The starting design is a nanobody that sits against a chromo domain-containing protein from Glossina, with its binding loops spread over a group of strands and a neighbouring helix. All structures and outcomes described here are computed, and none has been measured in an experiment.

Target sequence: MENLDENPQEYIVERVEGKRIVDGRVQYLLKWSGYDSSANTWEPVENLNCPDLVARFEETAFENEFLDEIEAESRQGLEPLKILGLTLIQKRLIFLMQWKDEEGLSFLTAAEAYSKYPQLVIKFYEERVMWDSDEEDDDAQSDNRFEI

Starting nanobody sequence: QVQLVESGGGSVQAGGSLRLSCAASGSIDSINIMGWFRQAPGKEREGVAALIKIFDYTYYADSVKGRFTVSLDNAKNTVYLQMNSLKPEDTALYYCAATPSTQWRMSDSSGIDYWGQGTQVTVSA

Predicted complex (target, then binder):
Amino acid sequence: MENLDENPQEYIVERVEGKRIVDGRVQYLLKWSGYDSSANTWEPVENLNCPDLVARFEETAFENEFLDEIEAESRQGLEPLKILGLTLIQKRLIFLMQWKDEEGLSFLTAAEAYSKYPQLVIKFYEERVMWDSDEEDDDAQSDNRFEI
Amino acid sequence: QVQLVESGGGSVQAGGSLRLSCAASGSIDSINIMGWFRQAPGKEREGVAALIKIFDYTYYADSVKGRFTVSLDNAKNTVYLQMNSLKPEDTALYYCAATPSTQWRMSDSSGIDYWGQGTQVTVSA
């Protein structure tokens, strides 16, 4: 039984909710404006006329995969040296870790950093706390820790 | 796919300067870390400098700290390596490197997704 999908009014895409590959062809799962998610359809990329919505979905999907990679990465054999920075990805705190012996840099989720390296997190925040004191001046607030 | 094209290599006397360039093209919006590796004859490829875009942070090998500077021109999608106070031990084939990944290892290039062809830097005594 066909529902309202065949009405004369053009159907408007509300958002892209998924991506899949079928026989080497990319398809996107579309949520239709004015319909609940049970009416979502998989559409081949050539049938789409919503480039901004596809771009928004791809950016979010990339960031989610990026966050998953951060969570999945092994730290075996690495000795922590110092947390160098902090940023936000999709409202989640992400730390930049420096490893000893020039082993390089990695990203850490806040959950991993708090669990595995709490003292380095504490030190990172202490070094960046602004104090209201007579001894505080521009020279005393040098960010030499950011020059590495 | 991302393509990296280096330029700026050459010969210079010790104490001199060179500036390497690496123009990136293709699907570069996903690239998170860009930088430079080098390989001297008979040695393993080693990290030199990296720019971590999301943190706006630059990271250097101890051997080049204070002498080399990595920077990015976002408008041209070009990463630069300014090399000052060059020494004979800086002689190497220099590679531009880029990755969408979350890691940059100075001693292990296996996590790097994209490489340039390399540009030779020769520093004579």
């Amino acid at each position: 039984m066909e529902n309202l999908d065949e009405n004369p009014q053009e159907y408007i895409v509300e958002r892209v909710e998924g991506k899949r590959i079928v026989d080497g062809r990319v398809q996107y799962l579309l949520k239709w404006s004015g319909y609940d998610s049970s009416a979502n359809t998989w559409e081949p990329v050539e049938n789409l006329n919503c480039p901004d919505l596809v771009a928004r979905f791809e950016e979010t999907a990339f960031e989610n995969e990026f966050l998953d990679e951060i969570e999945a990465e092994s730290r075996q054999g690495l000795e922590p040296l110092k947390i160098l920075g902090l940023t936000l990805i999709q409202k989640r705190l992400i730390f930049l870790m420096q490893w000893k012996d020039e082993e390089g840099l990695s990203f850490l989720t806040a959950a991993e950093a708090y669990s595995k390296y709490p003292q380095l997190v504490i030190k990172f925040y202490e070094e960046r706390v602004m104090w209201d004191s007579d001894e505080e001046d521009d020279d005393a607030q040098s960010d030499n820790r950011f020059e590495i | 796919q991302v393509q990296l094209v280096e330029s700026g290599g050459g010969s210079v006397q010790a104490g001199g300067s060179l500036r390497l360039s690496c123009a990136a093209s293709g699907s570069i919006d996903s690239i998170n870390i860009m930088g430079w590796f080098r390989q001297a004859p008979g040695k393993e490829r080693e990290g030199v400098a990296a720019l971590i875009k999301i943190f706006d942070y630059t990271y250097y090998a101890d051997s080049v700290k204070g002498r080399f500077t990595v920077s990015l021109d976002n408008a041209k999608n070009t990463v630069y390596l300014q090399m000052n106070s060059l020494k004979p031990e800086d002689t190497a084939l220099y590679y531009c490197a880029a990755t969408p990944s979350t890691q940059w290892r100075m001693s292990d290039s296996s996590g790097i997704d994209y490489w340039g062809q390399g540009t030779q830097v020769t520093v004579s005594a």

Residues are numbered sequentially along each chain, not by an antibody scheme. In the binder's CDR2, Ile52, Ile54, Phe55, Tyr57 and Tyr59 cover a largely hydrophobic strand surface that includes target Leu96, Leu105 and Phe107. In CDR3, Thr102 and Trp104 form backbone hydrogen bonds with target Phe107 and Leu105, while nearby binder residues meet target Glu69, Glu73, Glu102 and Glu103. CDR1 rests against target Phe62 and Phe66. This design is the first baseline, and a mutation is carried forward only if it improves on the baseline of its step.

The first step changes serine 101 to arginine in CDR3, and the variant is a keeper, predicted to bind the target better. The serine forms a hydrogen bond with target Glu69, whereas the arginine gives that up and only grazes target Glu73. The contacts alone do not explain the gain, though a positive charge may suit this acidic stretch even without a steady salt bridge. Arg101 joins the baseline.

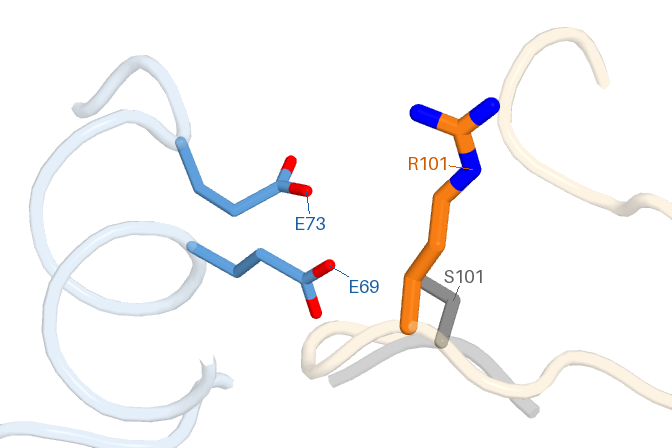
Serine 101 to arginine, with the old side chain in gray, the new one in orange, and target Glu69 and Glu73 in blue. The close-ups each come from a single predicted structure, whose polar contacts are dashed; the description keeps to bonds found in a majority of the models.

When CDR2 takes the mutation tyrosine 59 to histidine, predicted affinity stays about level with the baseline. The tyrosine lies against target Gln98, Gly104 and Leu105 and hydrogen-bonds to the Gly104 backbone. The smaller histidine ring keeps only Gln98 and Leu105, which suggests that the bond to Gly104 adds little. Tyr59 stays.

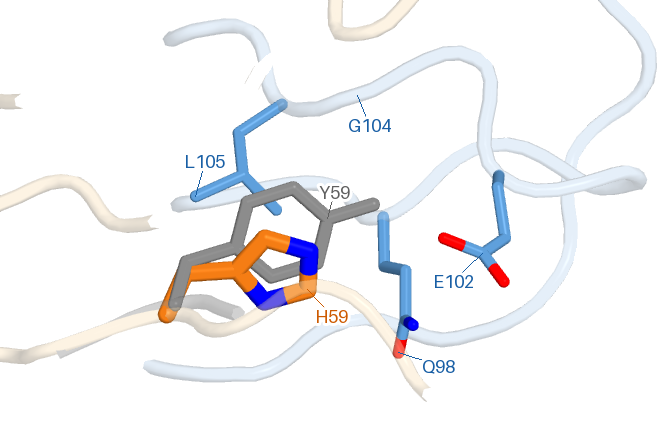
Tyrosine 59 to histidine, beside target Gln98, Glu102, Gly104 and Leu105.

The next step, phenylalanine 55 to threonine in CDR2, gives a binder expected to be far looser than the baseline. The phenylalanine ring nestles among target Gly85, Leu86, Thr87, Ile94, Phe95, Leu96 and Phe107, and of these threonine reaches only Phe107. Its neighbours shift too: binder Ile52 loses target Leu105, and binder Ile54 trades target Phe107 for Phe62. A short, polar side chain probably leaves this hydrophobic site unfilled, and the mutation is dropped.

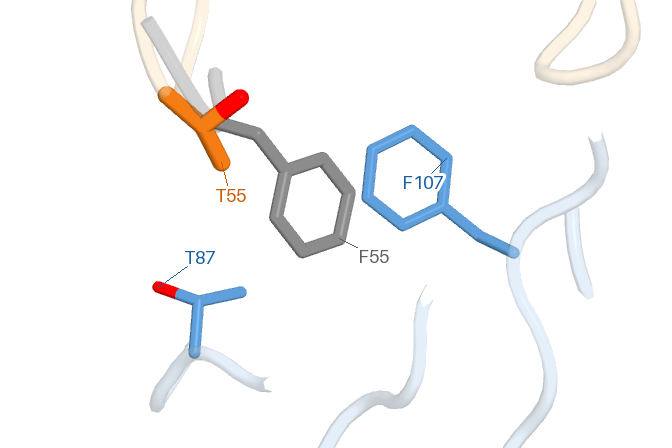
Phenylalanine 55 to threonine, with the old binder laid onto the new pose near target Thr87 and Phe107.

Per the model, changing phenylalanine 55 to valine greatly impairs recognition of the target. Valine retains only target Thr87 from the ring's surroundings, and binder Arg105 loses its contact with target Leu78. Since valine is nonpolar, hydrophobic character alone appears insufficient here. The baseline is unchanged.

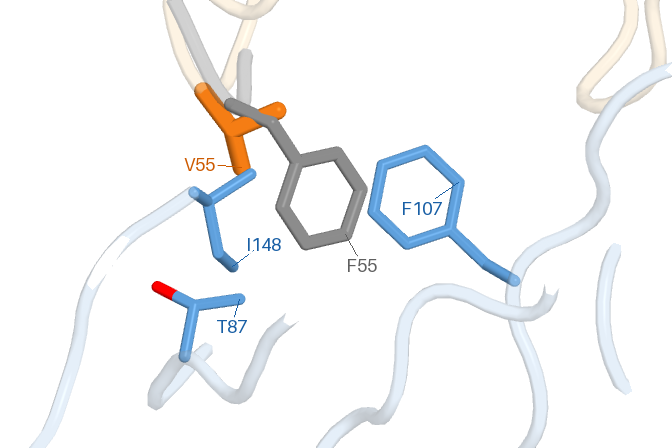
Phenylalanine 55 to valine, with the old binder laid onto the new pose near target Thr87, Phe107 and Ile148.

The phenylalanine 55 to leucine variant is predicted to bind much less strongly. Leucine reaches target Thr87, Leu96 and Phe107 but misses Gly85, Leu86, Ile94 and Phe95. A branched aliphatic group probably cannot lie along the strands as a broad, flat ring does. Phe55 is retained.

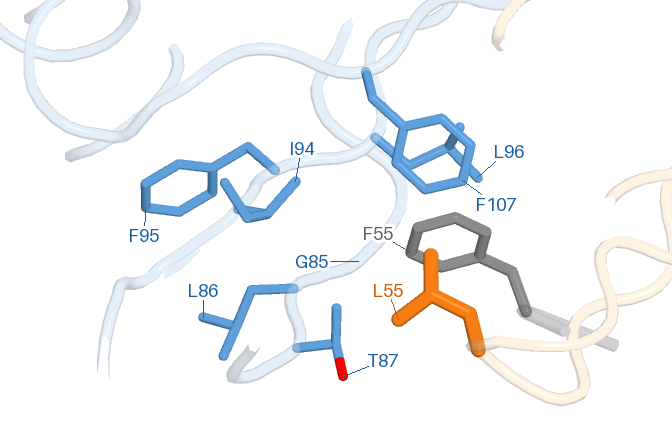
Phenylalanine 55 to leucine, among target Gly85 to Thr87, Ile94 to Leu96, and Phe107.

In CDR3, mutating methionine 106 to glutamine makes the nanobody bind better in the prediction. Both residues touch target Glu102 and share a backbone hydrogen bond with target Glu103, but glutamine also settles against Glu103. A polar amide is a plausible neighbour for this acidic loop, although so small a change in contacts leaves the cause uncertain. Gln106 is carried forward with Arg101.

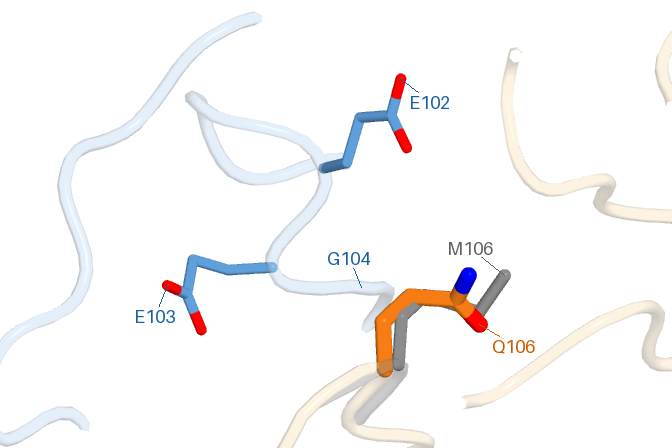
Methionine 106 to glutamine, next to target Glu102, Glu103 and Gly104.

Changing isoleucine 112 to valine, further along CDR3, brings no real predicted gain or loss. Neither side chain makes lasting contact with the target, so shortening this one by a carbon has no evident effect on the interface. The baseline keeps Ile112.

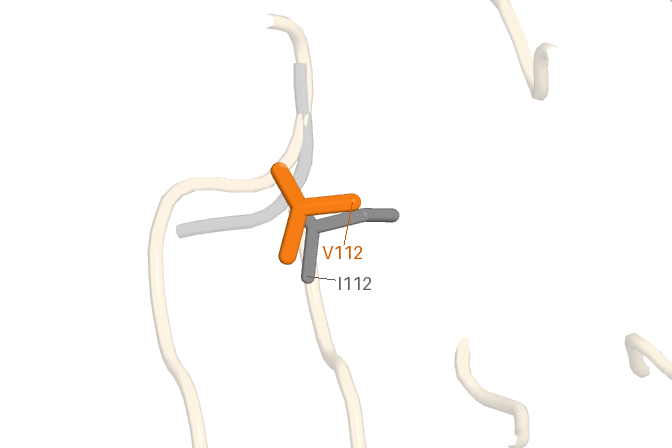
Isoleucine 112 to valine, with no target residue close enough to be drawn.

Following the mutation of phenylalanine 55 to tyrosine, computed affinity falls far below the baseline. Tyrosine preserves most of the ring's contacts and adds hydrogen bonds to the backbone of target Ile94 and Phe95. Elsewhere, binder Ser30, Asn32 and Tyr59 pick up target Phe62, Phe66 and Gln98 respectively, while binder Gln106 loses its backbone bond to target Glu103. These contacts do not readily explain so large a fall. The hydroxyl may crowd a snug site, or cost more to strip of water than its new bonds repay. The mutation is dropped.

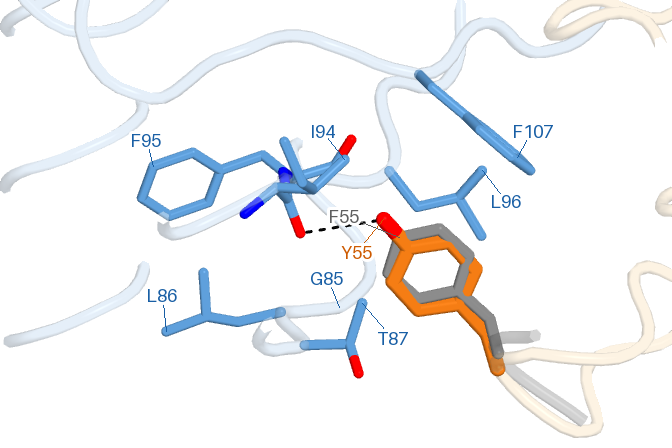
Phenylalanine 55 to tyrosine, among target Gly85 to Thr87, Ile94 to Leu96, and Phe107.

The step from serine 107 to histidine in CDR3 yields a binder modelled as roughly on par with the baseline. Serine's hydrogen bond to target Glu103 disappears, and histidine merely brushes target Glu102. That bond may be worth little because water can take its place. Ser107 remains.

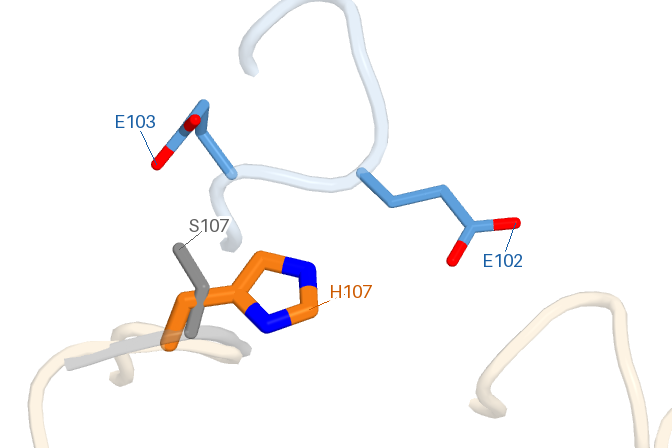
Serine 107 to histidine, beside target Glu102 and Glu103.

According to the model, mutating asparagine 32 to glycine in CDR1 impairs recognition of the target. In the current baseline the asparagine leans on target Phe107, whereas glycine has no steady partner. Binder Gln103 also loses a hydrogen bond to target Ser106, although binder Ser30 gains target Phe62 and binder Tyr59 gains target Gln98. Removing the side chain may both uncover part of Phe107 and loosen the loop. Asn32 is kept.

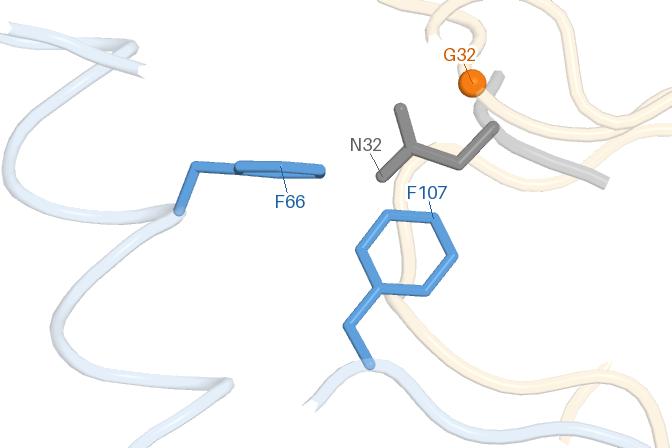
Asparagine 32 to glycine, near target Phe66 and Phe107.

The tyrosine 57 to threonine variant, in CDR2, is expected to bind about as strongly as the baseline. Tyrosine spans target Leu84, Leu96 and Leu105, while threonine holds only Leu96, and binder Tyr59 gains a contact with target Gln98. Either the lost contacts matter little or the neighbouring ring compensates. Tyr57 stays in place.

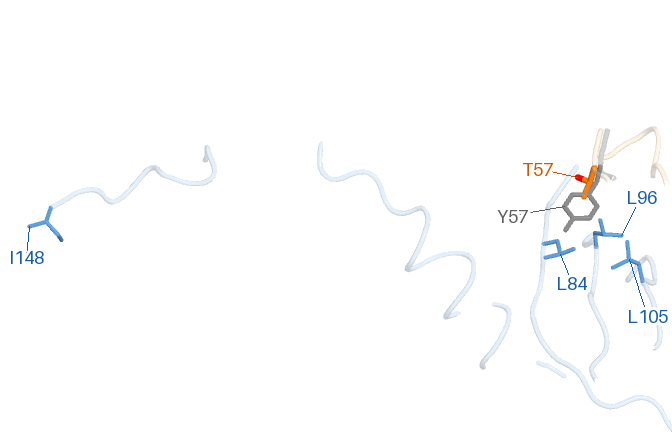
Tyrosine 57 to threonine, with target Leu84, Leu96, Leu105 and Ile148.

Mutating threonine 102 to leucine in CDR3 makes the modelled nanobody bind far worse. Threonine sits between Phe66 and Ile70 of the target helix and Phe107 of the target strand. Leucine keeps those contacts and the backbone bond to Phe107, and it also reaches target Glu69. However, binder Asn32 loses target Phe107, and binder Gln103 loses its bond to target Ser106. The larger side chain may act as a wedge that displaces its neighbours, and the mutation is dropped.

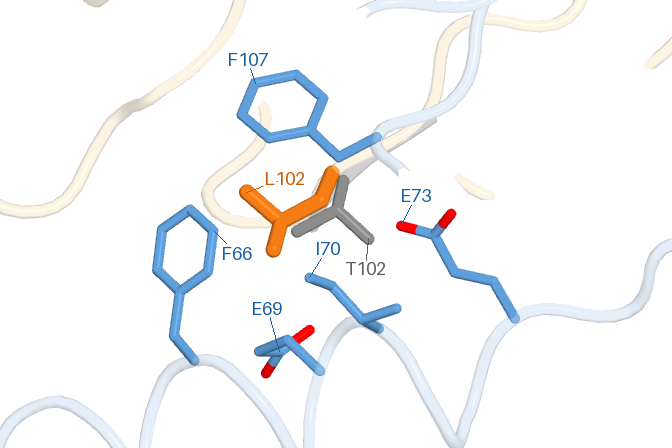
Threonine 102 to leucine, among target Phe66, Glu69, Ile70, Glu73 and Phe107.

For methionine 34 to leucine in CDR1, the prediction is essentially no gain and no loss. Neither residue engages the target steadily, and the nanobody seems to tolerate this exchange of similarly sized hydrophobic groups. The baseline retains Met34.

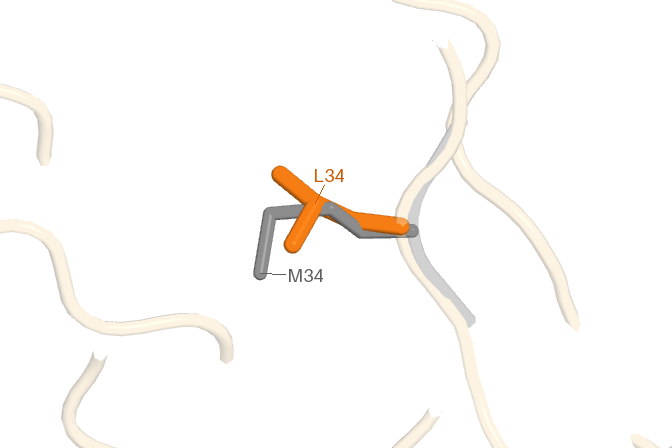
Methionine 34 to leucine, with no target residue near enough to appear.

With isoleucine 54 changed to proline in CDR2, predicted affinity rises above the baseline. Isoleucine touches target Phe66, Thr87 and Phe107, while proline keeps Phe107 and exchanges the others for Ile89. The gain comes even though binder Gln103 loses contact with target Glu73 and binder Gln106 loses its backbone bond to target Glu103. Proline restricts the backbone, so it may steady the loop that presents Phe55, and its nonpolar ring should suit target Ile89. Pro54 joins Arg101 and Gln106 in the baseline.

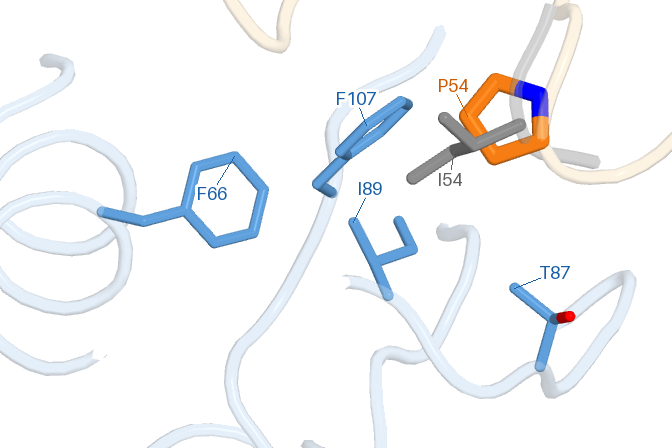
Isoleucine 54 to proline, with target Phe66, Thr87, Ile89 and Phe107.

The step from phenylalanine 55 to methionine produces a binder predicted to be looser than this baseline. Methionine reaches the same target residues as the ring, but the surroundings rearrange. Binder Pro54 loses target Ile89, binder Tyr57 loses target Leu105, and binder Asn32 moves from target Phe107 to Phe66. Binder Ser30 and Ile33 gain target Phe62 and Phe107 respectively. A flexible chain can apparently span the site without reproducing the fit of a rigid ring, so Phe55 stays.

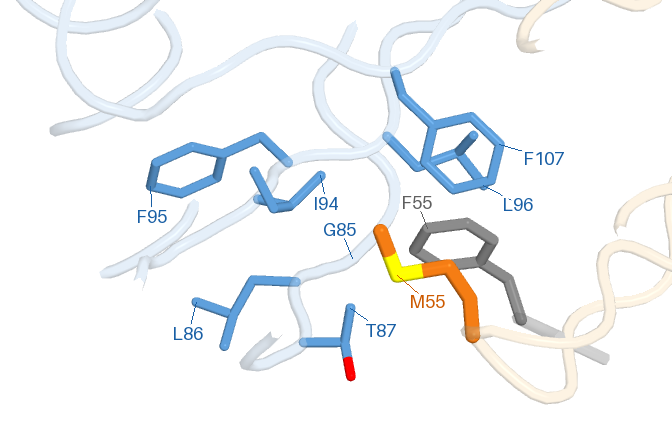
Phenylalanine 55 to methionine, among target Gly85 to Thr87, Ile94 to Leu96, and Phe107.

In the model, returning glutamine 106 to methionine leaves recognition of the target largely intact. With Pro54 present, the glutamine only skims target Glu102 and Glu103. Methionine rests on Glu102 and restores the backbone bond to Glu103, and binder Gln103 regains target Glu73. Glutamine's earlier advantage therefore seems to depend on the rest of the design. With no improvement from the reversal, Gln106 remains.

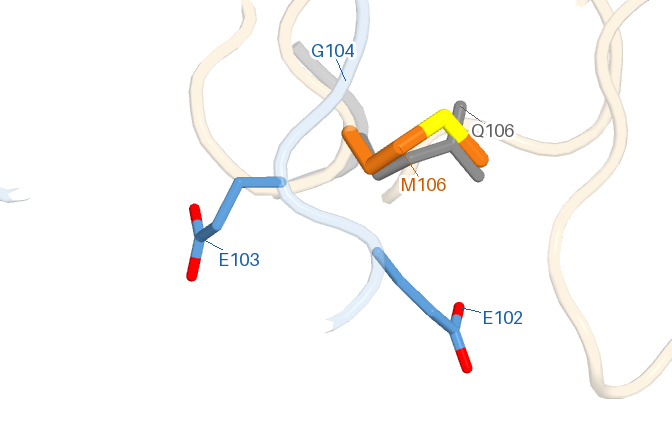
Glutamine 106 to methionine, next to target Glu102, Glu103 and Gly104.

The tyrosine 59 to glutamate variant is computed to bind about as strongly as the baseline. Tyrosine now contacts target Gly104 and Leu105, and glutamate keeps only Leu105. Binder Asp62, in the framework, loses its contact and hydrogen bond with target Glu102, and binder Gln103 loses a bond to target Arg75. Meanwhile the backbone of binder Pro54 gains a bond to target Thr87. These changes may be minor or may offset one another, and Tyr59 is kept.

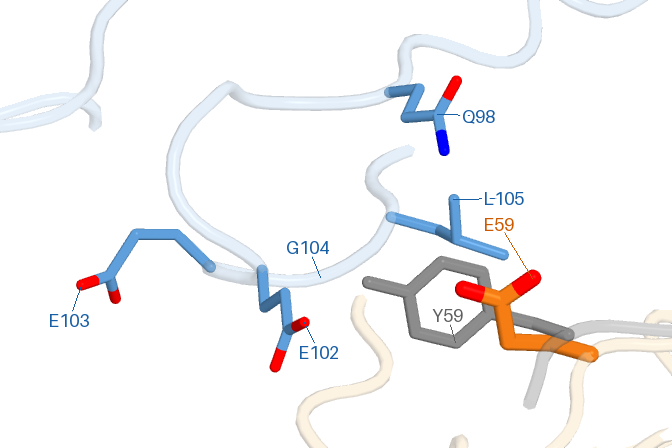
Tyrosine 59 to glutamate, beside target Gln98 and Glu102 to Leu105.

The best design overall combines isoleucine 54 to proline, serine 101 to arginine and methionine 106 to glutamine. It is predicted to bind far better than the starting nanobody, and its interface is modelled with confidence.

Final nanobody sequence: QVQLVESGGGSVQAGGSLRLSCAASGSIDSINIMGWFRQAPGKEREGVAALIKPFDYTYYADSVKGRFTVSLDNAKNTVYLQMNSLKPEDTALYYCAATPRTQWRQSDSSGIDYWGQGTQVTVSA

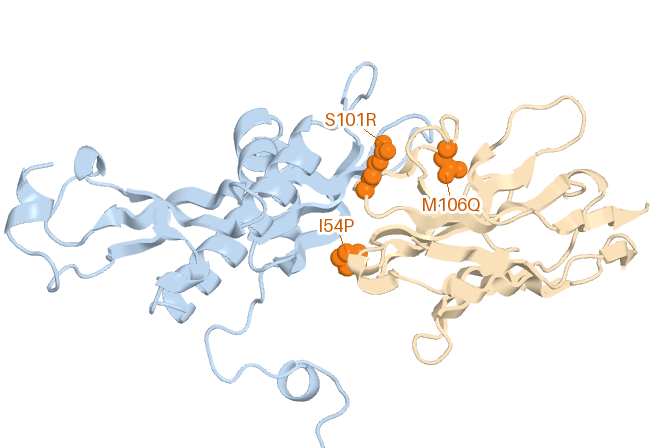
The whole final complex, with the target in pale blue, the binder in pale orange, and binder Pro54, Arg101 and Gln106 as orange spheres.

Against this target, the predictions favor a binder anchored by Phe55, whose flat, nonpolar ring fits the strands around target Gly85 to Thr87 and Ile94 to Leu96. They also favor proline at binder position 54, a side chain such as asparagine at 32 to meet target Phe107, and compact threonine at 102, where CDR3 runs between helix and strand. The backbones of binder Thr102 and Trp104 pair with that strand in both the starting and final designs. Near the target's acidic residues, arginine is preferred over serine at binder position 101, while glutamine at 106 is better than or level with methionine, depending on context.

Binder positions 34, 57, 59, 107 and 112 accept the mutations tried without a predicted benefit. The changes to avoid are glycine at 32, the bulk of leucine at 102, and smaller, more flexible or hydroxyl-bearing replacements for Phe55. At positions 55 and 102 especially, the predictions appear to favor a close fit in shape over additional contacts.